Side-chain variants of a nanobody against a YokE-like PH domain

The starting design is a 120-residue nanobody (VHH) modelled against a YokE-like PH domain-containing protein from the Terrabacteria group. Its CDR3 lies along an acidic target loop, CDR1 and CDR2 rest on a neighbouring strand and helix, and part of the framework meets the target's C-terminal stretch. All structures and binding effects described here are computed, and none is measured.

Target sequence: MTDIIYKKIKDFKKRYPATISWRLKAHSKVAAEHINDDEEVLYAFAAQKLPSVFNVTSTYAIVLTDKRILLAQKRLIFGYFYYTITPDMFNDLTLKMGLFWGKVIIDTVKETVCLTFISKSALREIETVLSKYMMQEKRQYETEITDEEHNKLKAELRDISENGEK

Starting nanobody: QVQLVESGGGMVQPGGSLRLSCAASGFLVLLSEMSWVRRAPGKGPEWVSSIKPVGGDTLYADSVKGRFTISRDNAKNTLYLQMNSLKPEDTALYYCAKLRTLPRRRLYDWGQGTQVTVSS

Structure prediction before any mutation:
């Protein structure tokens, strides 16, 4: 699970290298440890989260699953931090474009989450993902099909998809 | 609940074109690895094409490269397969498939398929 989350975060960073984030594997590991066995990871990125003691040390992994949004951080000295946003907590999404970087502000019933130092070009992708995610308040997970044909095909698709033969 | 409904199949002559559609509900096509898989009469399933989530990198089986194009419309939550220069060997039942990657397993969801028949 850590490798899946880390790969998604790295792919985001590759598309948007101006985004300020570091220690991505460490934060991905914290997120992976809190993902349930029946939970599908859909999207992941890393950004700085406010408020923090130091912006430079405030990188969080932001992971969207079929059930929730998870924010996770491995602390520098010891321990970790994580926070969950379920769809029913969500009030509003605001995007702000600064001179060099953008901000994503997630307003929830519990608190306001402010993600900063995000590439300005990434804001459209994040808006599209989060807006469509908010419209999907509930998903029928566990709809694994019991059809034997689907099981036979899984092995062939798995090998092709994972290898990414290019 | 996850639903995939394929459409756009039919009969076409060799060299012709068809566009298959896969209407999805219960999940976001944008956030999913989507694939087209076909099953010819009397044969096992054959992977045709895939599109990666978000960034949208595409992959094709060698037998269809240059002739088929996979795409998606995120506003309509729909996956497409544009099939050009069709050959009799492309005759098959075409399925749309969604990959779910869970912590310990990989699962596929697919629909009932749409028939494509290429004959003179």
């Amino acid at each position: 699970m850590t490798d899946i989350i880390y790969k998604k975060i790295k792919d985001f960073k590759k598309r948007y290298p101006a985004t300020i984030s570091w220690r991505l594997k460490a934060h991905s590991k914290v997120a992976a440890e809190h993902i349930n066995d029946d939970e599908e990871v859909l999207y992941a990125f890393a950004a700085q989260k406010l408020p923090s003691v130091f912006n430079v040390t405030s990188t969080y992994a932001i992971v969207l699953t079929d059930k929730r949004i998870l924010l996770a951080q491995k602390r520098l000295i010891f321990g970790y931090f994580y926070y969950t946003i379920t769809p029913d907590m969500f009030n509003d999404l605001t995007l702000k474009m600064g001179l060099f970087w953008g901000k994503v502000i997630i307003d929830t019933v519990k608190e306001t989450v402010c993600l900063t130092f995000i590439s300005k070009s990434a804001l459209r992708e994040i808006e599209t993902v989060l807006s469509k995610y908010m419209m999907q308040e509930k998903r029928q997970y566990e709809t694994e099909i019991t059809d034997e044909e689907h099981n036979k095909l899984k092995a062939e698709l798995r090998d092709i998809s994972e290898n990414g033969e290019k | 609940q996850v639903q995939l409904v394929e459409s756009g199949g039919g009969m076409v002559q060799p060299g012709g074109s068809l566009r298959l559609s896969c209407a999805a509900s219960g999940f976001l096509v944008l956030l999913s690895e989507m694939s087209w898989v076909r099953r010819a009469p009397g044969k096992g399933p054959e992977w045709v094409s895939s599109i990666k989530p978000v960034g949208g990198d595409t992959l094709y089986a060698d037998s269809v490269k240059g002739r088929f194009t996979i795409s998606r419309d995120n506003a309509k939550n729909t996956l497409y397969l544009q099939m050009n220069s069709l050959k009799p060997e492309d005759t098959a039942l075409y399925y749309c498939a969604k990959l779910r990657t869970l912590p310990r397993r990989r699962l596929y969801d697919w629909g009932q398929g749409t028939q494509v028949t290429v004959s003179s």

Numbering is sequential along each chain and follows no antibody scheme. At the outset, binder Lys98 and Arg104 form salt bridges with target Glu40 and Asp37 respectively, while binder Leu31 and Val54 lie against target Tyr43. Each mutant is made from, and compared with, the running best, initially the starting design. Mutations always refer to the binder.

What Glu33→Tyr and Val54→Asp do together is sharply reduce predicted binding. Glu33 in CDR1 hydrogen-bonds to target Ser161, and Val54 in CDR2 rests on target Tyr43 and Glu125. The mutant cannot be placed reliably. A carboxylate beside target Glu125 would plausibly be repelled, but the lost hydrogen bond may also matter.

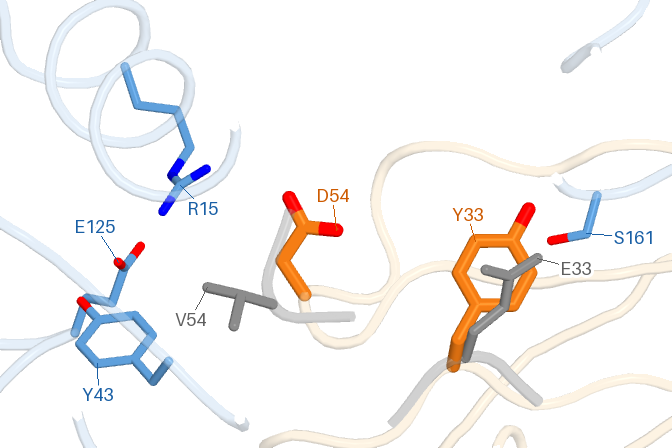
Val54→Asp and Glu33→Tyr overlaid on the earlier pose, with old side chains gray, new ones orange, and target Arg15, Tyr43, Glu125 and Ser161 blue. These views use one predicted model apiece and draw its polar contacts as dashes; the text follows the consensus of the predictions, so the two can differ.

The paired CDR3 change Thr101→Val and Arg104→Thr seems to do little to modelled binding. Valine meets target Ile4 as the similarly shaped threonine does, while Thr104 gives up the salt bridge to target Asp37. That bridge may be dispensable here, unless valine compensates. The starting design remains the running best.

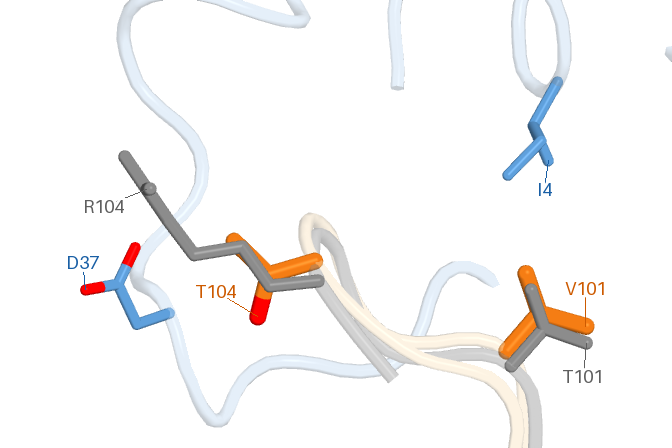
Thr101→Val and Arg104→Thr with target Ile4 and Asp37.

The Lys98→Tyr and Asp109→Ser mutations in CDR3 compromise predicted affinity. Lys98 pairs with target Glu40, whereas Asp109 only grazes target Thr143. Losing the salt bridge is the likelier cause, although the mutant has no dependable pose to confirm it.

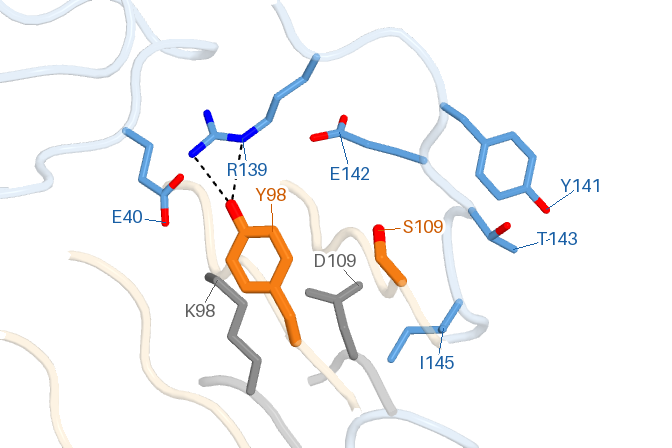
Lys98→Tyr and Asp109→Ser with target Glu40, Tyr141 and Thr143.

Taken together, Pro103→Lys and Leu107→Ser in CDR3 appear to favor binding in the model. Lys103 keeps proline's contacts with target Met1 and Asp37 and adds a hydrogen bond to the backbone of target Ile35. Ser107 lets go of target Lys154, and framework Val37 leaves target Leu157. A flexible, positive side chain probably suits the acidic loop, though the pair does not isolate its effect. This mutant becomes the running best.

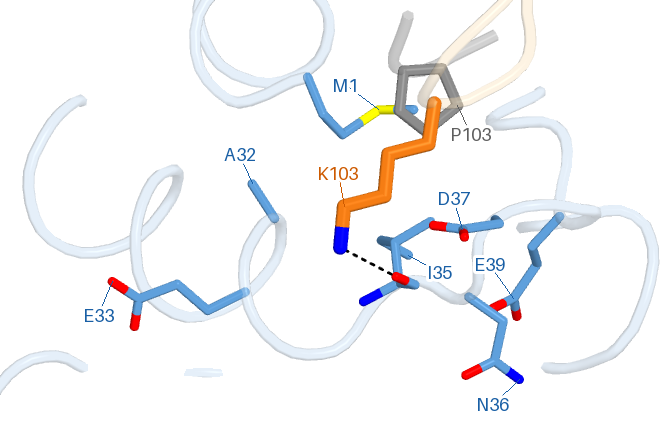
Pro103→Lys with target Met1, Ala32, Ile35 and Asp37.

The Leu30→Thr mutant shows greatly reduced predicted binding. Leu30 in CDR1 only brushes target Thr128, Val129 and Lys132, yet its replacement leaves no convincing pose. Such light contacts do not explain so large a loss; leucine may help to shape CDR1.

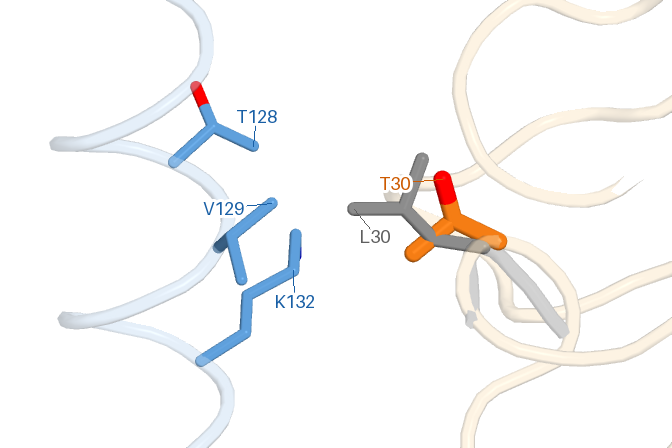
Leu30→Thr overlaid on the earlier pose, with target Thr128, Val129 and Lys132.

With Leu102→Trp and Asp109→Ile in CDR3, computed binding falls steeply. In the running best, Leu102 lies against target Glu40 and Asp109 has no lasting partner; the mutant's placement is uncertain. An indole may be too bulky for the acidic loop, or isoleucine may disturb CDR3 itself.

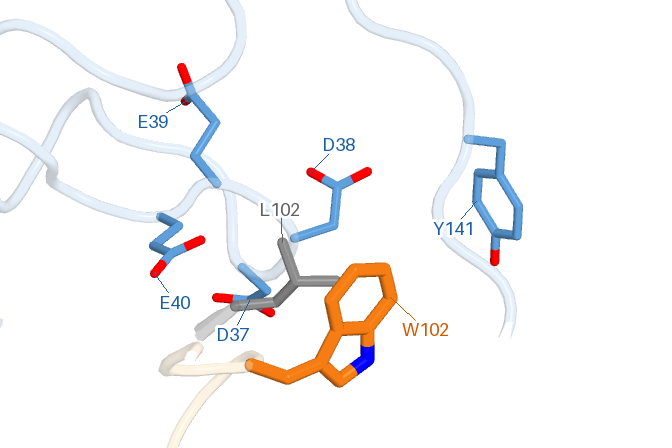
Leu102→Trp with target Asp37, Asp38, Glu39 and Glu40.

What Gly26→Glu does is reduce predicted binding. This CDR1 glycine has no persistent contact in the running best, and glutamate merely skims target Gln136 and Gln140. The contacts offer little explanation, though the loop may need glycine's backbone freedom.

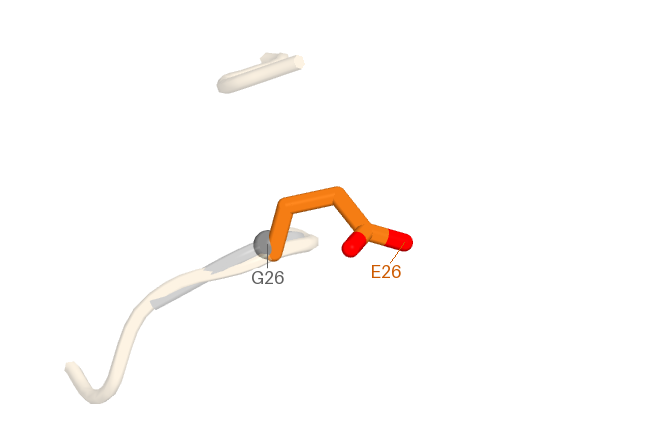
Gly26→Glu, with the earlier binder overlaid on the new pose.

The combined Arg100→Ser and Tyr108→Val change in CDR3 seems to hurt modelled binding badly. Arg100 lies against target Glu40, while Tyr108 has no stable target contact in the running best. No trustworthy pose emerges, so the cost could lie in removing a positive charge near the acidic loop or an aromatic ring that supports CDR3.

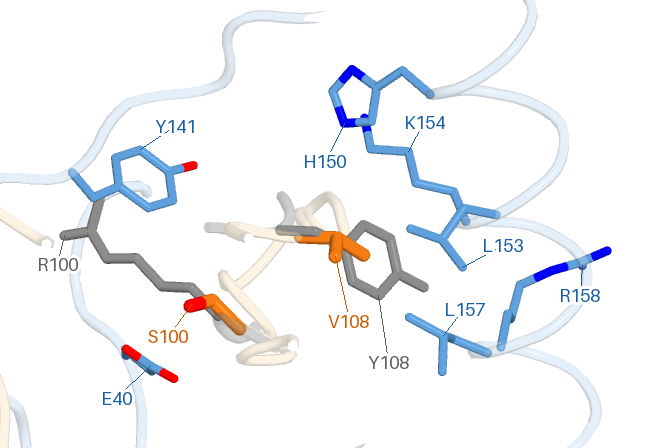
Arg100→Ser and Tyr108→Val with target Glu40, Lys154, Leu157 and Arg158.

The Lys103→Phe mutation severely compromises predicted affinity. A phenyl ring has no charge to complement target Asp37 and cannot donate lysine's hydrogen bond to the backbone of target Ile35. The mutant finds no reliable placement, and this single change supports the inference that the site rewards lysine's polar end over hydrophobic bulk.

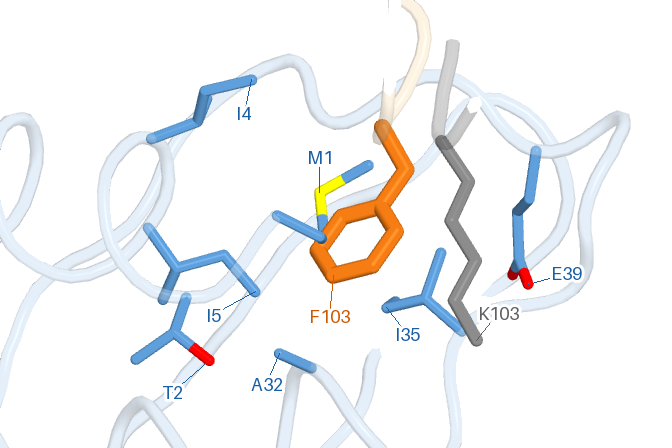
Lys103→Phe overlaid on the earlier pose, with target Met1, Ala32, Ile35 and Glu39.

Taken as a pair, Leu30→Ala and Ser107→Met appear to disfavor computed binding. Ala30 loses leucine's light touch on the target helix. Met107 just reaches target Lys154, and binder Val37 regains target Leu157, evidently without enough benefit. The result fits a need for leucine's bulk at position 30, although methionine may share the blame.

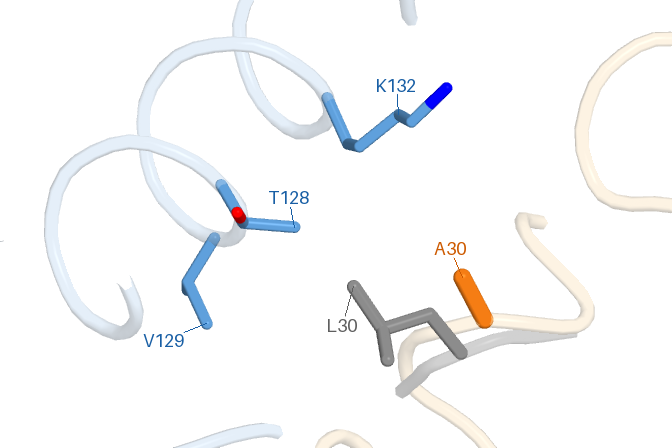
Leu30→Ala with target Thr128, Val129 and Lys132.

The Leu102→Thr mutant shows improved predicted binding. Where leucine meets only target Glu40, threonine lies along Asp38, Glu39 and Glu40, and the pose shifts. Binder Arg100 gains a hydrogen bond to the backbone of target Asp38, while Lys103 gains one to the backbone of target Ala32 and settles against target Ile35. A small polar residue seems to let CDR3 fit the acidic loop more closely. Thr102 joins Lys103 and Ser107 in the running best.

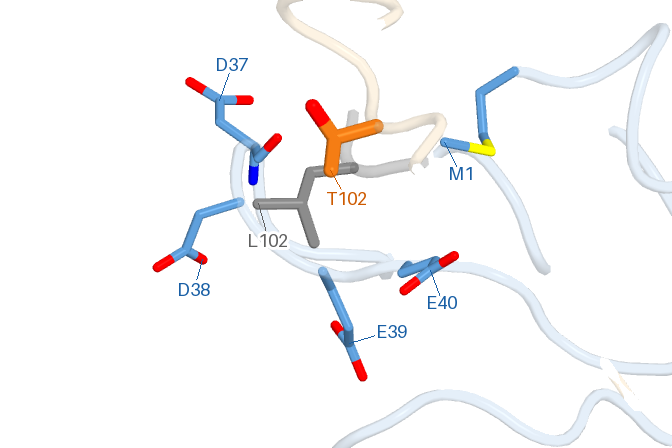
Leu102→Thr with target Asp37, Asp38, Glu39 and Glu40.

With Gly55→Thr and Arg100→Ser in place, modelled binding rises. Thr55 in CDR2 reaches target Arg15, where glycine has no regular contact. Binder Val54 adds target Val129, and framework Asn74 makes a backbone hydrogen bond to target Lys132. Ser100 only grazes target Glu40, surrendering arginine's salt bridges to target Glu40 and Asp66 and its bond to the Asp38 backbone. The gains around CDR2 may outweigh these losses, and both mutations are carried forward. Tolerance of Ser100 also casts suspicion on Tyr108→Val in the earlier pair, although the background differs.

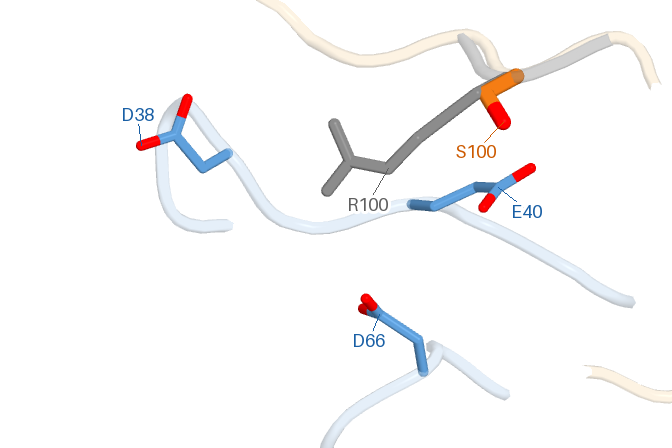
Arg100→Ser with target Asp38, Glu40 and Asp66.

What Val54→Ile and Thr55→Trp do is greatly reduce predicted binding. Locally little looks amiss: Ile54 keeps valine's partners, and Trp55 stays on target Arg15 while adding a hydrogen bond to target Glu125. Elsewhere, however, binder Asn74 loses its bond to target Lys132, and Arg104 loses the packing and salt bridge it now has with target Asp38. Extra bulk in CDR2 may prevent the rest of the interface from seating.

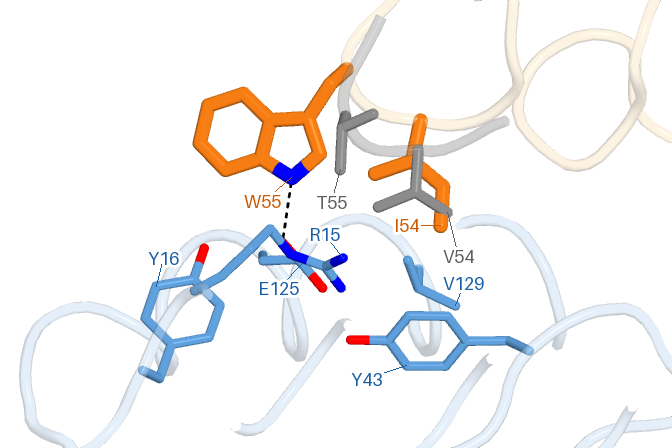
Val54→Ile and Thr55→Trp with target Arg15, Tyr43, Glu125 and Val129.

The double change Leu28→Tyr and Lys98→His seems to hurt computed binding severely. Leu28 in CDR1 rests on target Lys132 and Gln136, but tyrosine keeps only Gln136 in a shifted pose. Histidine, shorter than lysine and mostly neutral, loses the salt bridge to target Glu40. This again suggests that Lys98 matters, without isolating it.

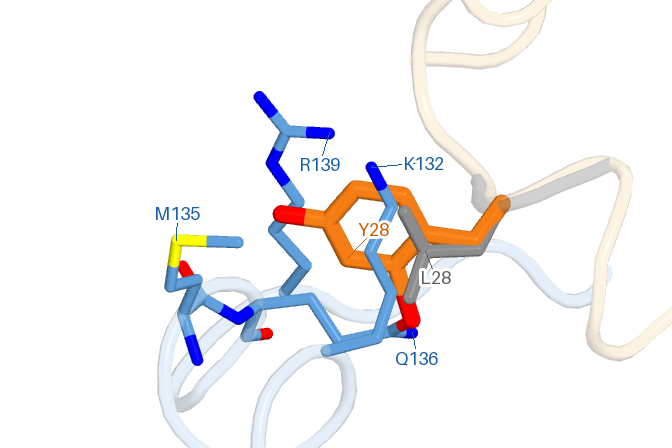
Leu28→Tyr with target Lys132, Met135 and Gln136, the earlier binder overlaid on the new pose.

The Thr101→His and Thr102→Arg mutations compromise predicted affinity. His101 firms up a glancing contact with target Ile4 and forms a backbone hydrogen bond with target Val41. Arg102 bonds to the backbone of target Asp38 but packs only against Glu40. As the pose shifts, binder Ser100 engages target Glu40, while Lys103 loses its packing on target Ile35 and its backbone bond to Asp37, and Arg104 stops packing on Asp37. The new contacts apparently displace more valuable ones.

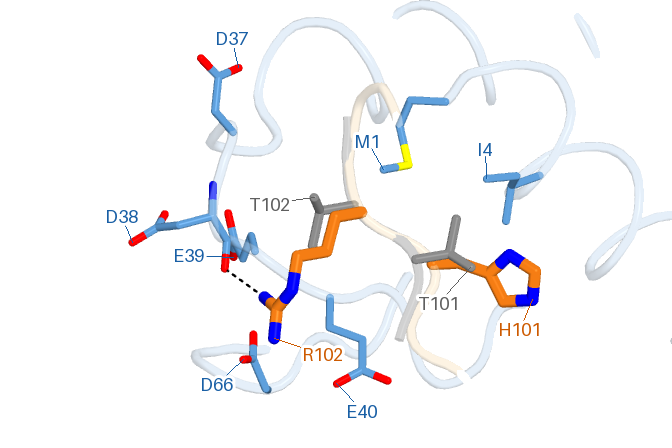
Thr101→His and Thr102→Arg with target Ile4, Asp37, Asp38 and Glu40, the earlier binder overlaid on the new pose.

Taken together, Pro53→Asn and Val54→Arg appear strongly to disfavor modelled binding. Pro53 makes only slight contact with target Lys8, whereas Val54 nestles among target Tyr43, Glu125 and Val129. The mutant yields no credible pose. Arginine may be too large for this site despite the nearby glutamate, and removing proline may loosen CDR2.

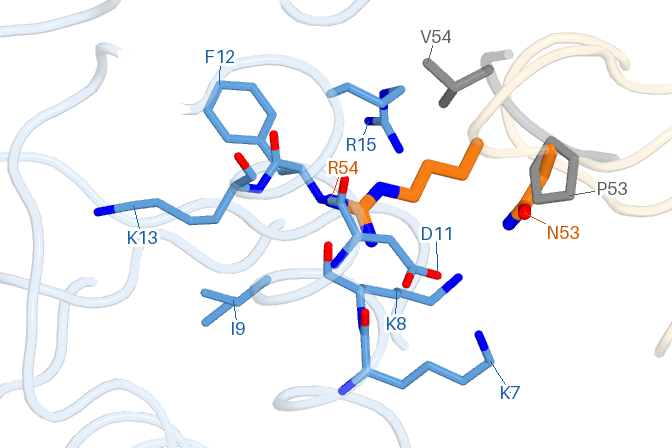
Pro53→Asn and Val54→Arg overlaid on the earlier pose, with target Lys8, Asp11, Phe12 and Arg15.

The best design overall therefore carries Gly55→Thr, Arg100→Ser, Leu102→Thr, Pro103→Lys and Leu107→Ser. It ranks far above the starting design in predicted binding, and its interface is modelled with moderate confidence.

Final nanobody: QVQLVESGGGMVQPGGSLRLSCAASGFLVLLSEMSWVRRAPGKGPEWVSSIKPVTGDTLYADSVKGRFTISRDNAKNTLYLQMNSLKPEDTALYYCAKLSTTKRRRSYDWGQGTQVTVSS

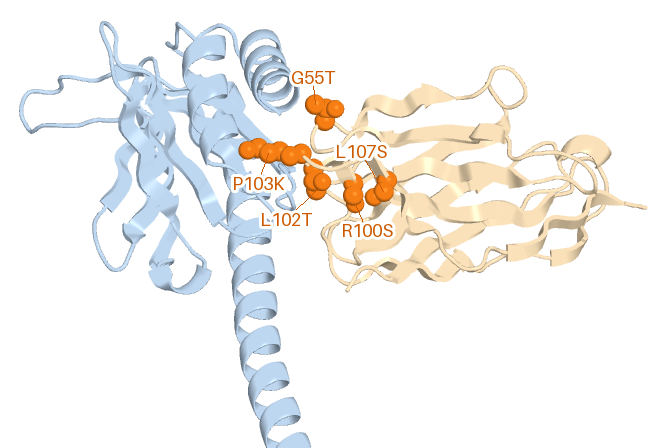
The final complex, with the target pale blue, the binder pale orange and side chains that differ from the start as orange spheres.

The predictions favor a binder whose CDR3 follows the target's acidic loop from Asp37 to Glu40. The clearest preferences, each supported by a single mutation, are a small polar threonine at binder position 102 and a lysine at 103 that can bond to the target backbone. Binder Lys98 and Arg104 supply salt bridges to target Glu40 and Asp38, with better evidence for Lys98. Positive charge is not rewarded everywhere, since serine serves at 100 and the mutant with arginine at 102 ranks lower.

On the target's adjoining strand and helices, the predictions favor leucines at binder positions 28, 30 and 31, a compact valine at 54 and a threonine at 55, although only position 30 is varied alone and 31 is never varied. The initial framework contacts with the target's C-terminal stretch are absent from the final interface. The changes to avoid are phenylalanine at 103, shortening Leu30 and glutamate at 26, and, on the weaker evidence of paired mutations, charge at 54, bulk at 55 or 102, and replacing Lys98 or Tyr108. In these models, a new local contact seems worthwhile only if CDR3 keeps its hold on the acidic loop.